The binder covers an exposed strand of a bacterial cupin 2 conserved barrel domain protein, along with the neighboring sheet and a nearby loop.

Target sequence: MNIIRRKPAHRDARGVITDLHVGEPVNALTTVTCRKGSVRGNHFHKLTTQFTYVLSGRLRYFARNEGDAVKRRVVRSGDLVTSLPRECHAFEALEDSVLLAFCHGPRAGLNYESDTYRLAEPLTAPKPKRSRRP

Starting binder: GEEIQEEILNAVLDFVRQELESGESVSLLLDFSSYSEELIERFMQRLMSMAIEYALKYAKASSEEKRRKPSSSFFDFRVSYDPKDGRLFIEIKR

The binder's second strand pairs with target residues Leu29 to Thr33, its second helix lies over the sheet near Leu55, Val98 and Leu100, and its other strands meet Gly109 and Leu110. All structures and binding outcomes here are computed, not measured.

Each candidate is compared with the parent, the best design so far. Swapped residues always belong to the binder, and the residues they touch belong to the target.

## Candidate 1: positions 58 and 79

The swaps are Tyr58 to Ser and Val79 to Arg. The helix's Tyr58 rests on Thr33, Cys34 and Asp96 and hydrogen-bonds to the Arg35 backbone. Val79 pairs with and packs against target Leu29.

This variant is dropped, as it is predicted to bind far worse. No reliable pose emerges. Putting a long, charged side chain beside a leucine may be costly, though the swaps cannot be separated.

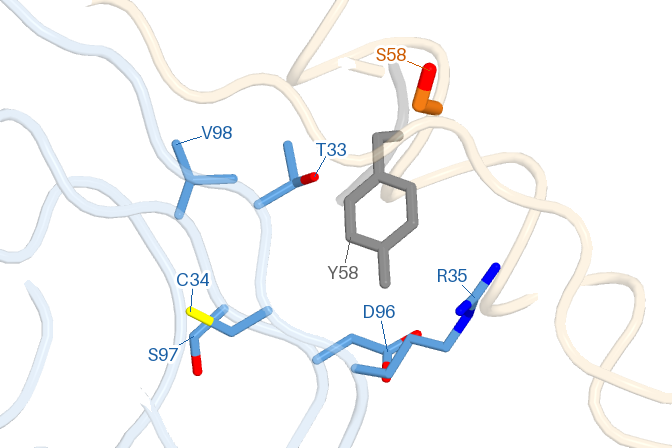
Tyr58 to Ser, laid onto the parent's pose near Thr33, Arg35 and Asp96, with the old side chain gray, the new one orange and target residues blue. Here and below, any dashes link polar atoms that lie close in one sampled model; the description keeps to bonds found in a majority of the models.

## Candidate 2: positions 44 and 74

Met44 goes to Phe and Phe74 to Gln. Met44, on the helix, only grazes target Leu29, while Phe74, in a loop, lies against Thr33, Arg35 and Arg40.

All told, this variant is predicted to bind more strongly, and it becomes the parent. Phe44 reaches Leu29, Gln74 hydrogen-bonds to Thr33, and binder Tyr81 extends the strand pairing to Asn27, although Asp76 loses its bond to the Thr33 backbone. Fuller hydrophobic packing and a polar partner for threonine could both contribute.

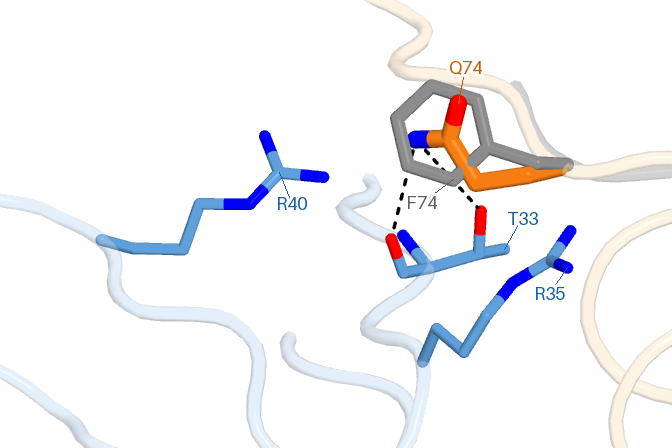
Phe74 to Gln, with Thr33, Arg35 and Arg40.

## Candidate 3: positions 58 and 77

Tyr58, lying across Thr33, Cys34 and Asp96, goes to Ala. Phe77, paired with Thr31 through its backbone, goes to Ser.

Relative to the parent, the predicted interaction is about as strong, so the parent stays. Ala58 makes little contact, but Ser77 keeps the pairing and adds hydrogen bonds to Thr31, and binder Ala59 settles on Val98. Neither ring seems essential, or the gains offset their loss.

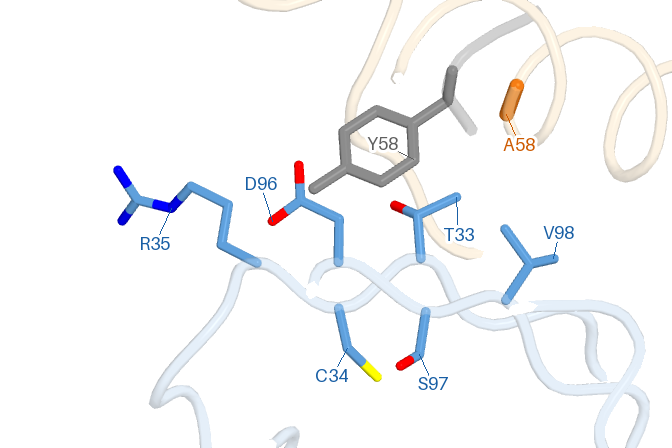
Tyr58 to Ala, with Thr33, Cys34, Arg35 and Asp96.

## Candidate 4: positions 44, 76 and 78

Phe44, Asp76 and Arg78 each go to Leu. Phe44 touches target Leu29, Asp76 packs on Val32 and forms a salt bridge with Arg40, and Arg78 lies on Thr30 and Tyr112, close to the like-charged Arg107.

The variant is set aside, with far worse predicted binding and no dependable pose. Leucine cannot make the salt bridge, which is one plausible cause.

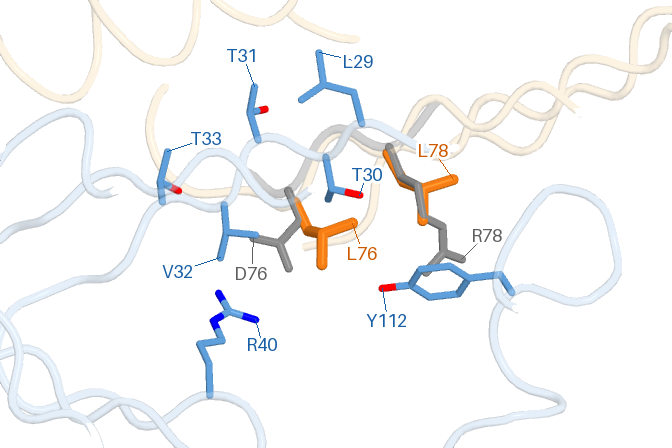
Arg78 to Leu and Asp76 to Leu, with Thr30, Val32, Arg40 and Tyr112.

## Candidate 5: positions 75 and 77

The swaps are Phe75 to Leu and Phe77 to Lys. Phe75, just before the strand, rests on Thr33 and bonds to it through the backbone. Phe77 pairs with Thr31.

All told, this variant is expected to bind far more weakly and is discarded. It has no trustworthy pose to inspect. Lysine may be a poor fit where the two sheets join.

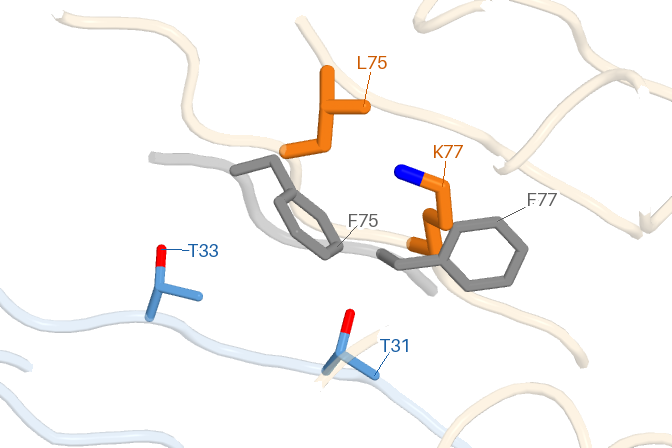
Phe75 to Leu and Phe77 to Lys, with Thr31 and Thr33.

## Candidate 6: positions 48, 76 and 89

Met48 goes to Leu, Asp76 to Gln and Phe89 to Tyr. Met48 touches target Leu29, Asp76 bridges to Arg40, and Phe89, on the third strand, covers Gly109 and Leu110.

Relative to the parent, these swaps make the predicted interaction far weaker, and none is kept. Leu48 and Tyr89 retain their partners, while Gln76 lies on Thr30 and Val32 without the salt bridge. The missing charge is the most visible suspect.

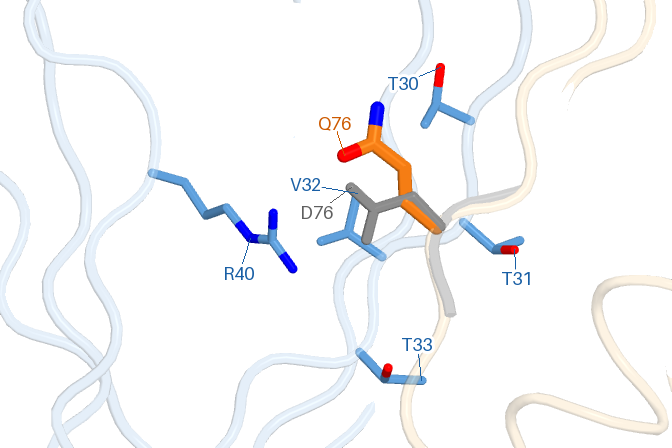
Asp76 to Gln, with Thr30, Val32 and Arg40.

## Candidate 7: positions 75 and 78

Phe75, resting on Thr33, goes to Leu. Arg78, lying on Thr30 and Tyr112 near Arg107, goes to Thr.

This variant is a keeper: it is predicted to bind better and becomes the parent. Leu75 preserves the backbone bonds to Thr33, and Thr78 hydrogen-bonds to Thr30 and Tyr112. On the binder's helix, Phe44 shifts to Asn27 and Ala51 meets target Leu29 and Thr31. Threonine suits a strand and removes a likely repulsion from Arg107. The result also points to Lys77 as candidate 5's problem.

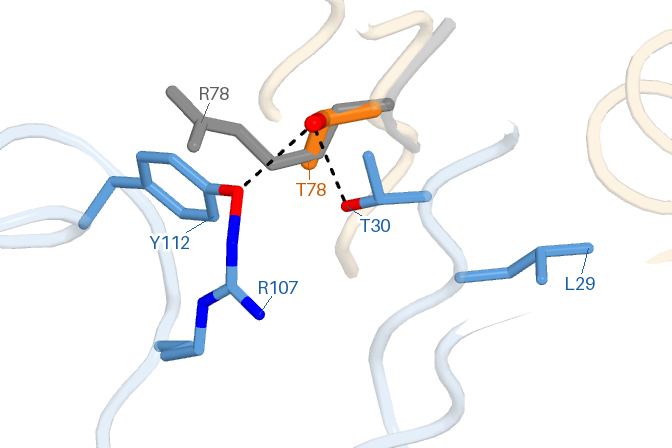
Arg78 to Thr, with Thr30, Arg107 and Tyr112.

## Candidate 8: positions 80 and 89

The swaps are Ser80 to Leu and Phe89 to Tyr. Ser80 touches Ala28 and hydrogen-bonds to the Arg107 backbone, while Phe89 meets Gly109 and Tyr112.

All told, the variant is predicted to bind more weakly, so the parent stands. Leu80 packs on Ala28 and Arg107 without the hydrogen bond, and Tyr89 leaves Gly109. Both changes probably loosen the hold on this target loop.

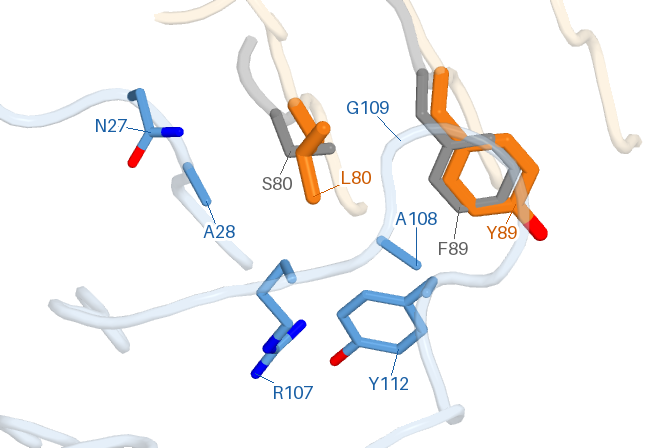
Ser80 to Leu and Phe89 to Tyr, with Ala28, Arg107, Gly109 and Tyr112.

## Candidate 9: positions 58, 72 and 78

Tyr58 goes to Thr, Ser72 to Gln and Thr78 to Met. Tyr58 now touches Thr33 and Val98, the loop's Ser72 has no lasting partner, and Thr78 hydrogen-bonds to Thr30 and Tyr112.

Relative to the parent, the predicted interaction is weaker, and the swaps are dropped. Thr58 keeps the same partners and Gln72 reaches Asp96. Met78 packs where threonine did but lacks its hydrogen bonds, which may outweigh the added contact.

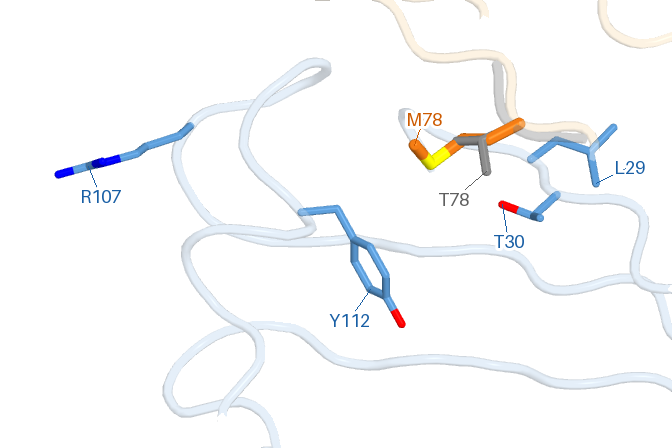
Thr78 to Met, with Thr30 and Tyr112.

## Candidate 10: positions 56, 77 and 87

Leu56 goes to Glu, Phe77 to Ile and Arg87 to Ile. The helix's Leu56 touches target Leu55, Phe77 pairs with Thr31, and Arg87, on the third strand, brushes Leu110.

This variant takes over as parent, with better predicted binding. Glu56 still touches Leu55, Ile77 adds a backbone bond to Thr31, and Ile87 makes no consistent contact. Binder Ile52 and Ala59 pick up Leu100 and Val98, while Leu75 loses its pairing with Thr33. Isoleucine's preference for strands may help, but no swap is isolated.

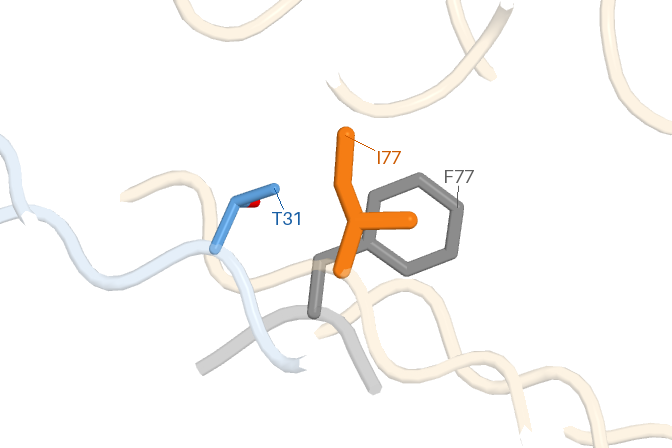
Phe77 to Ile, with Thr31.

## Candidate 11: positions 29 and 89

The binder's own Leu29, on its first strand against Leu110, goes to Glu. Phe89, covering Gly109, Leu110 and Tyr112, goes to Val.

All told, this variant is predicted to bind much as the parent does, and it is not adopted. Both residues keep their partners, and binder Glu91 gains a hydrogen bond to Tyr112. This patch appears not to require large hydrophobic side chains.

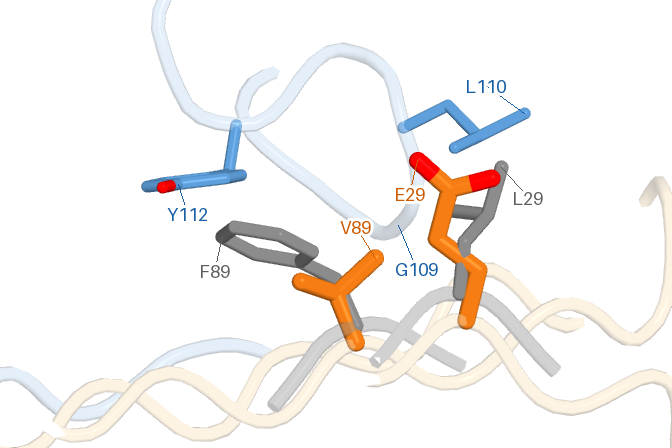
Phe89 to Val and Leu29 to Glu, with Gly109, Leu110 and Tyr112.

## Candidate 12: positions 44 and 77

The swaps are Phe44 to Met and Ile77 to Val. Phe44 rests on Asn27, and Ile77 bonds to Thr31 through its backbone.

Relative to the parent, the predicted interaction is far weaker, so both are rejected. Met44 loses touch with the target, and Val77 keeps only the basic strand pairing. Binder Ile52 also leaves target Ala13 and Leu29, suggesting that the helix sits less snugly.

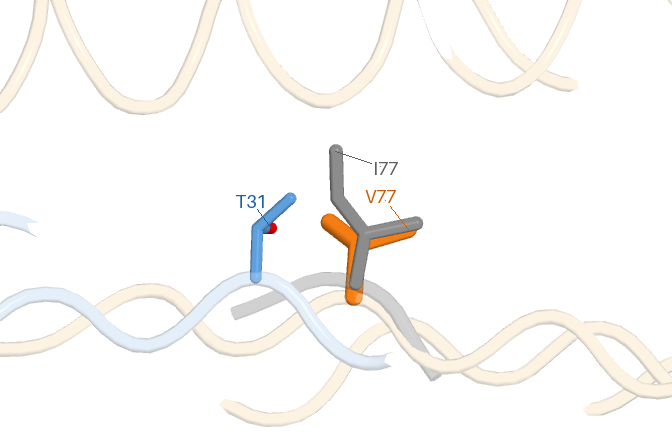
Ile77 to Val, with Thr31.

## Candidate 13: positions 59 and 89

Ala59, on the helix against Val98, goes to His. Phe89, over Gly109, Leu110 and Tyr112, goes to Tyr.

This variant is dropped for far worse predicted binding. His59 hydrogen-bonds to target Ser56 and spreads across Asp96 to Val98, but Tyr89 retains only Tyr112. Histidine may crowd the helix, or tyrosine's hydroxyl may suit the loop poorly.

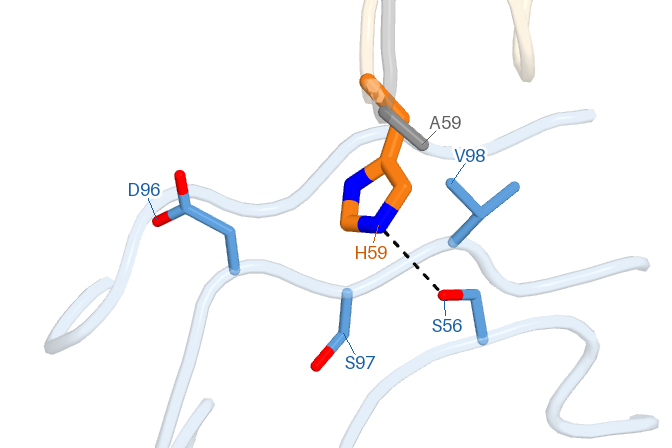
Ala59 to His, with the parent laid onto the new pose, near Ser56 and Asp96 to Val98.

## Candidate 14: positions 74, 79 and 89

Gln74 goes to Gly, Val79 to Ile and Phe89 to Val. Gln74 now only skims Thr33 and Arg40, Val79 pairs with target Leu29, and Phe89 covers Gly109, Leu110 and Tyr112.

All told, the variant is expected to bind far more weakly and is not kept. The swapped residues' contacts are unchanged and do not explain this, though the helix loses touch with target Asn27, Leu29 and Val98 at positions 44, 52 and 59. Since candidate 11 tolerates Val89, suspicion falls on glycine's flexibility or isoleucine's bulk.

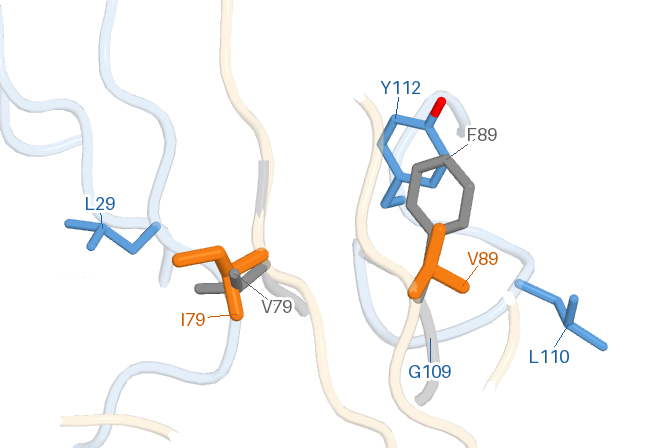
Phe89 to Val and Val79 to Ile, with target Leu29, Gly109, Leu110 and Tyr112.

## Candidate 15: positions 52 and 58

The swaps are Ile52 to Ala and Tyr58 to Phe. Ile52 nestles among target Ala13, Ile17, Leu29 and Leu100, while Tyr58 touches Thr33 and Val98.

Relative to the parent, the predicted interaction is far weaker, with no credible pose, and the parent remains. Candidate 3 tolerates a bigger change at position 58, so leaving Ile52's hydrophobic pocket unfilled is the likelier cause.

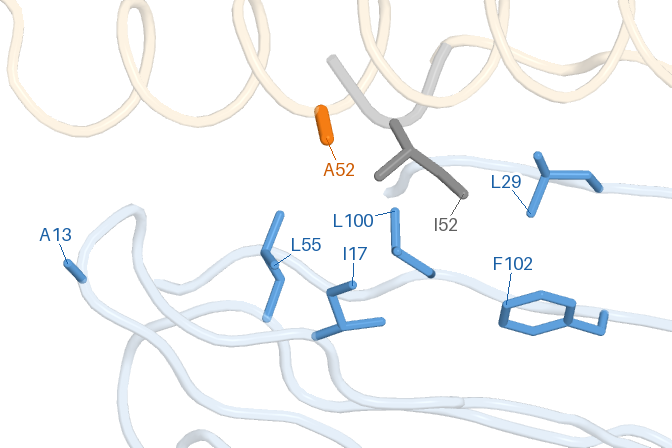
Ile52 to Ala, with target Ala13, Ile17, Leu29 and Leu100.

## Candidate 16: positions 51 and 74

Ala51 goes to Pro and Gln74 to Phe. Ala51 lightly touches target Leu29 and Thr31, and Gln74 skims Thr33 and Arg40.

This variant is discarded: predicted binding is far worse, and no convincing pose forms. The starting design holds a pose with Phe74, so proline disrupting the helix is the more natural explanation.

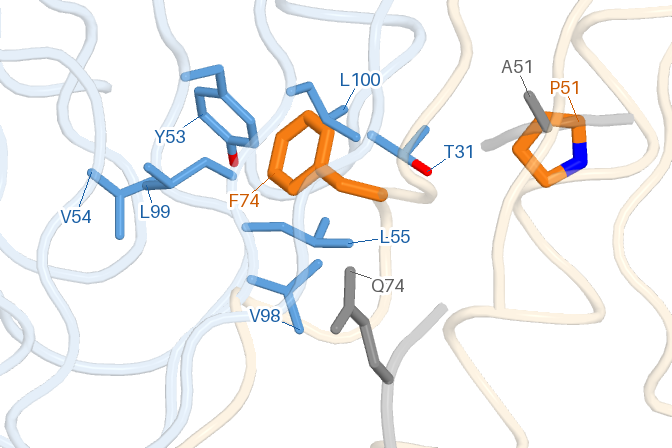
Gln74 to Phe and Ala51 to Pro, laid onto the parent's pose, with target Thr31, Leu55, Val98 and Leu100.

## Candidate 17: positions 55 and 76

Ala55, on the helix against Thr31, goes to Thr. Asp76, which touches Val32, hydrogen-bonds to Thr33 and bridges to Arg40, goes to Glu.

All told, this variant is predicted to bind far more weakly, and the parent stays. Thr55 gains a hydrogen bond to Thr31. Glu76 keeps the salt bridge but loses the bonds to Thr33. Aspartate's shorter reach may matter, or the branched threonine may displace the helix.

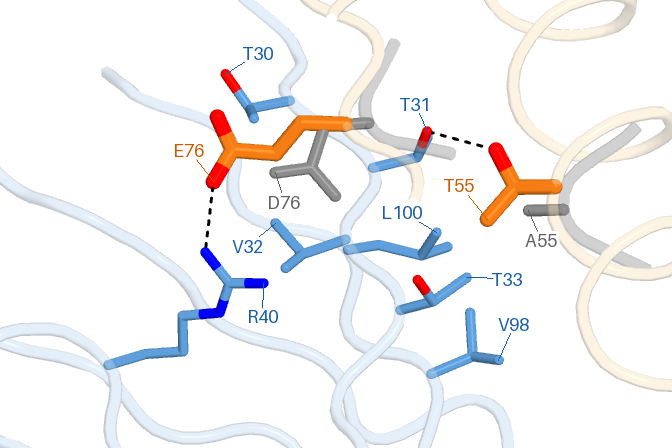
Asp76 to Glu and Ala55 to Thr, with Thr31, Val32, Thr33 and Arg40.

## What the target wants

The best design is candidate 10, predicted to bind far better than the start and with a confidently modelled interface. It carries Met44 to Phe, Leu56 to Glu, Phe74 to Gln, Phe75 to Leu, Phe77 to Ile, Arg78 to Thr and Arg87 to Ile.

Final binder: GEEIQEEILNAVLDFVRQELESGESVSLLLDFSSYSEELIERFFQRLMSMAIEYAEKYAKASSEEKRRKPSSSQLDITVSYDPKDGILFIEIKR

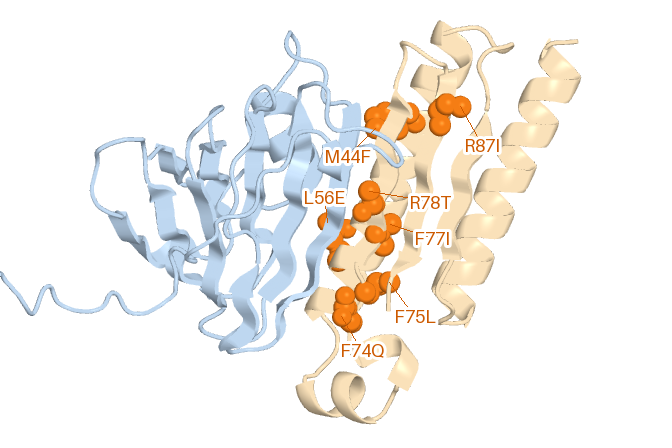
The final complex, with the target pale blue, the binder pale orange and side chains that differ from the start as orange spheres.

Because the swaps come in groups, preferences at single positions are inferences. The predictions favor a binder strand, at positions 76 to 81, running along target Asn27 to Thr33. It works best with Asp76 facing Arg40 and Thr33, Ile77 and Val79 in the pairing, and small hydroxyl side chains at 78 and 80 to bond with Thr30 and the loop around Gly109.

On the binder's helix, the predictions favor Phe44 and Met48 near target Val26 to Leu29, Ile52 filling the hydrophobic pocket, and alanines at 51, 55 and 59, where the helix lies close to the sheet. Position 58 appears more forgiving, and position 89 can cover Gly109 and Leu110 with Phe or Val.

The changes to avoid are those found only in candidates with weaker predicted binding, notably replacing Asp76, even with Glu, placing a positive charge at 77 or 79, shrinking Ile52, putting proline in the helix, and using Tyr at 89.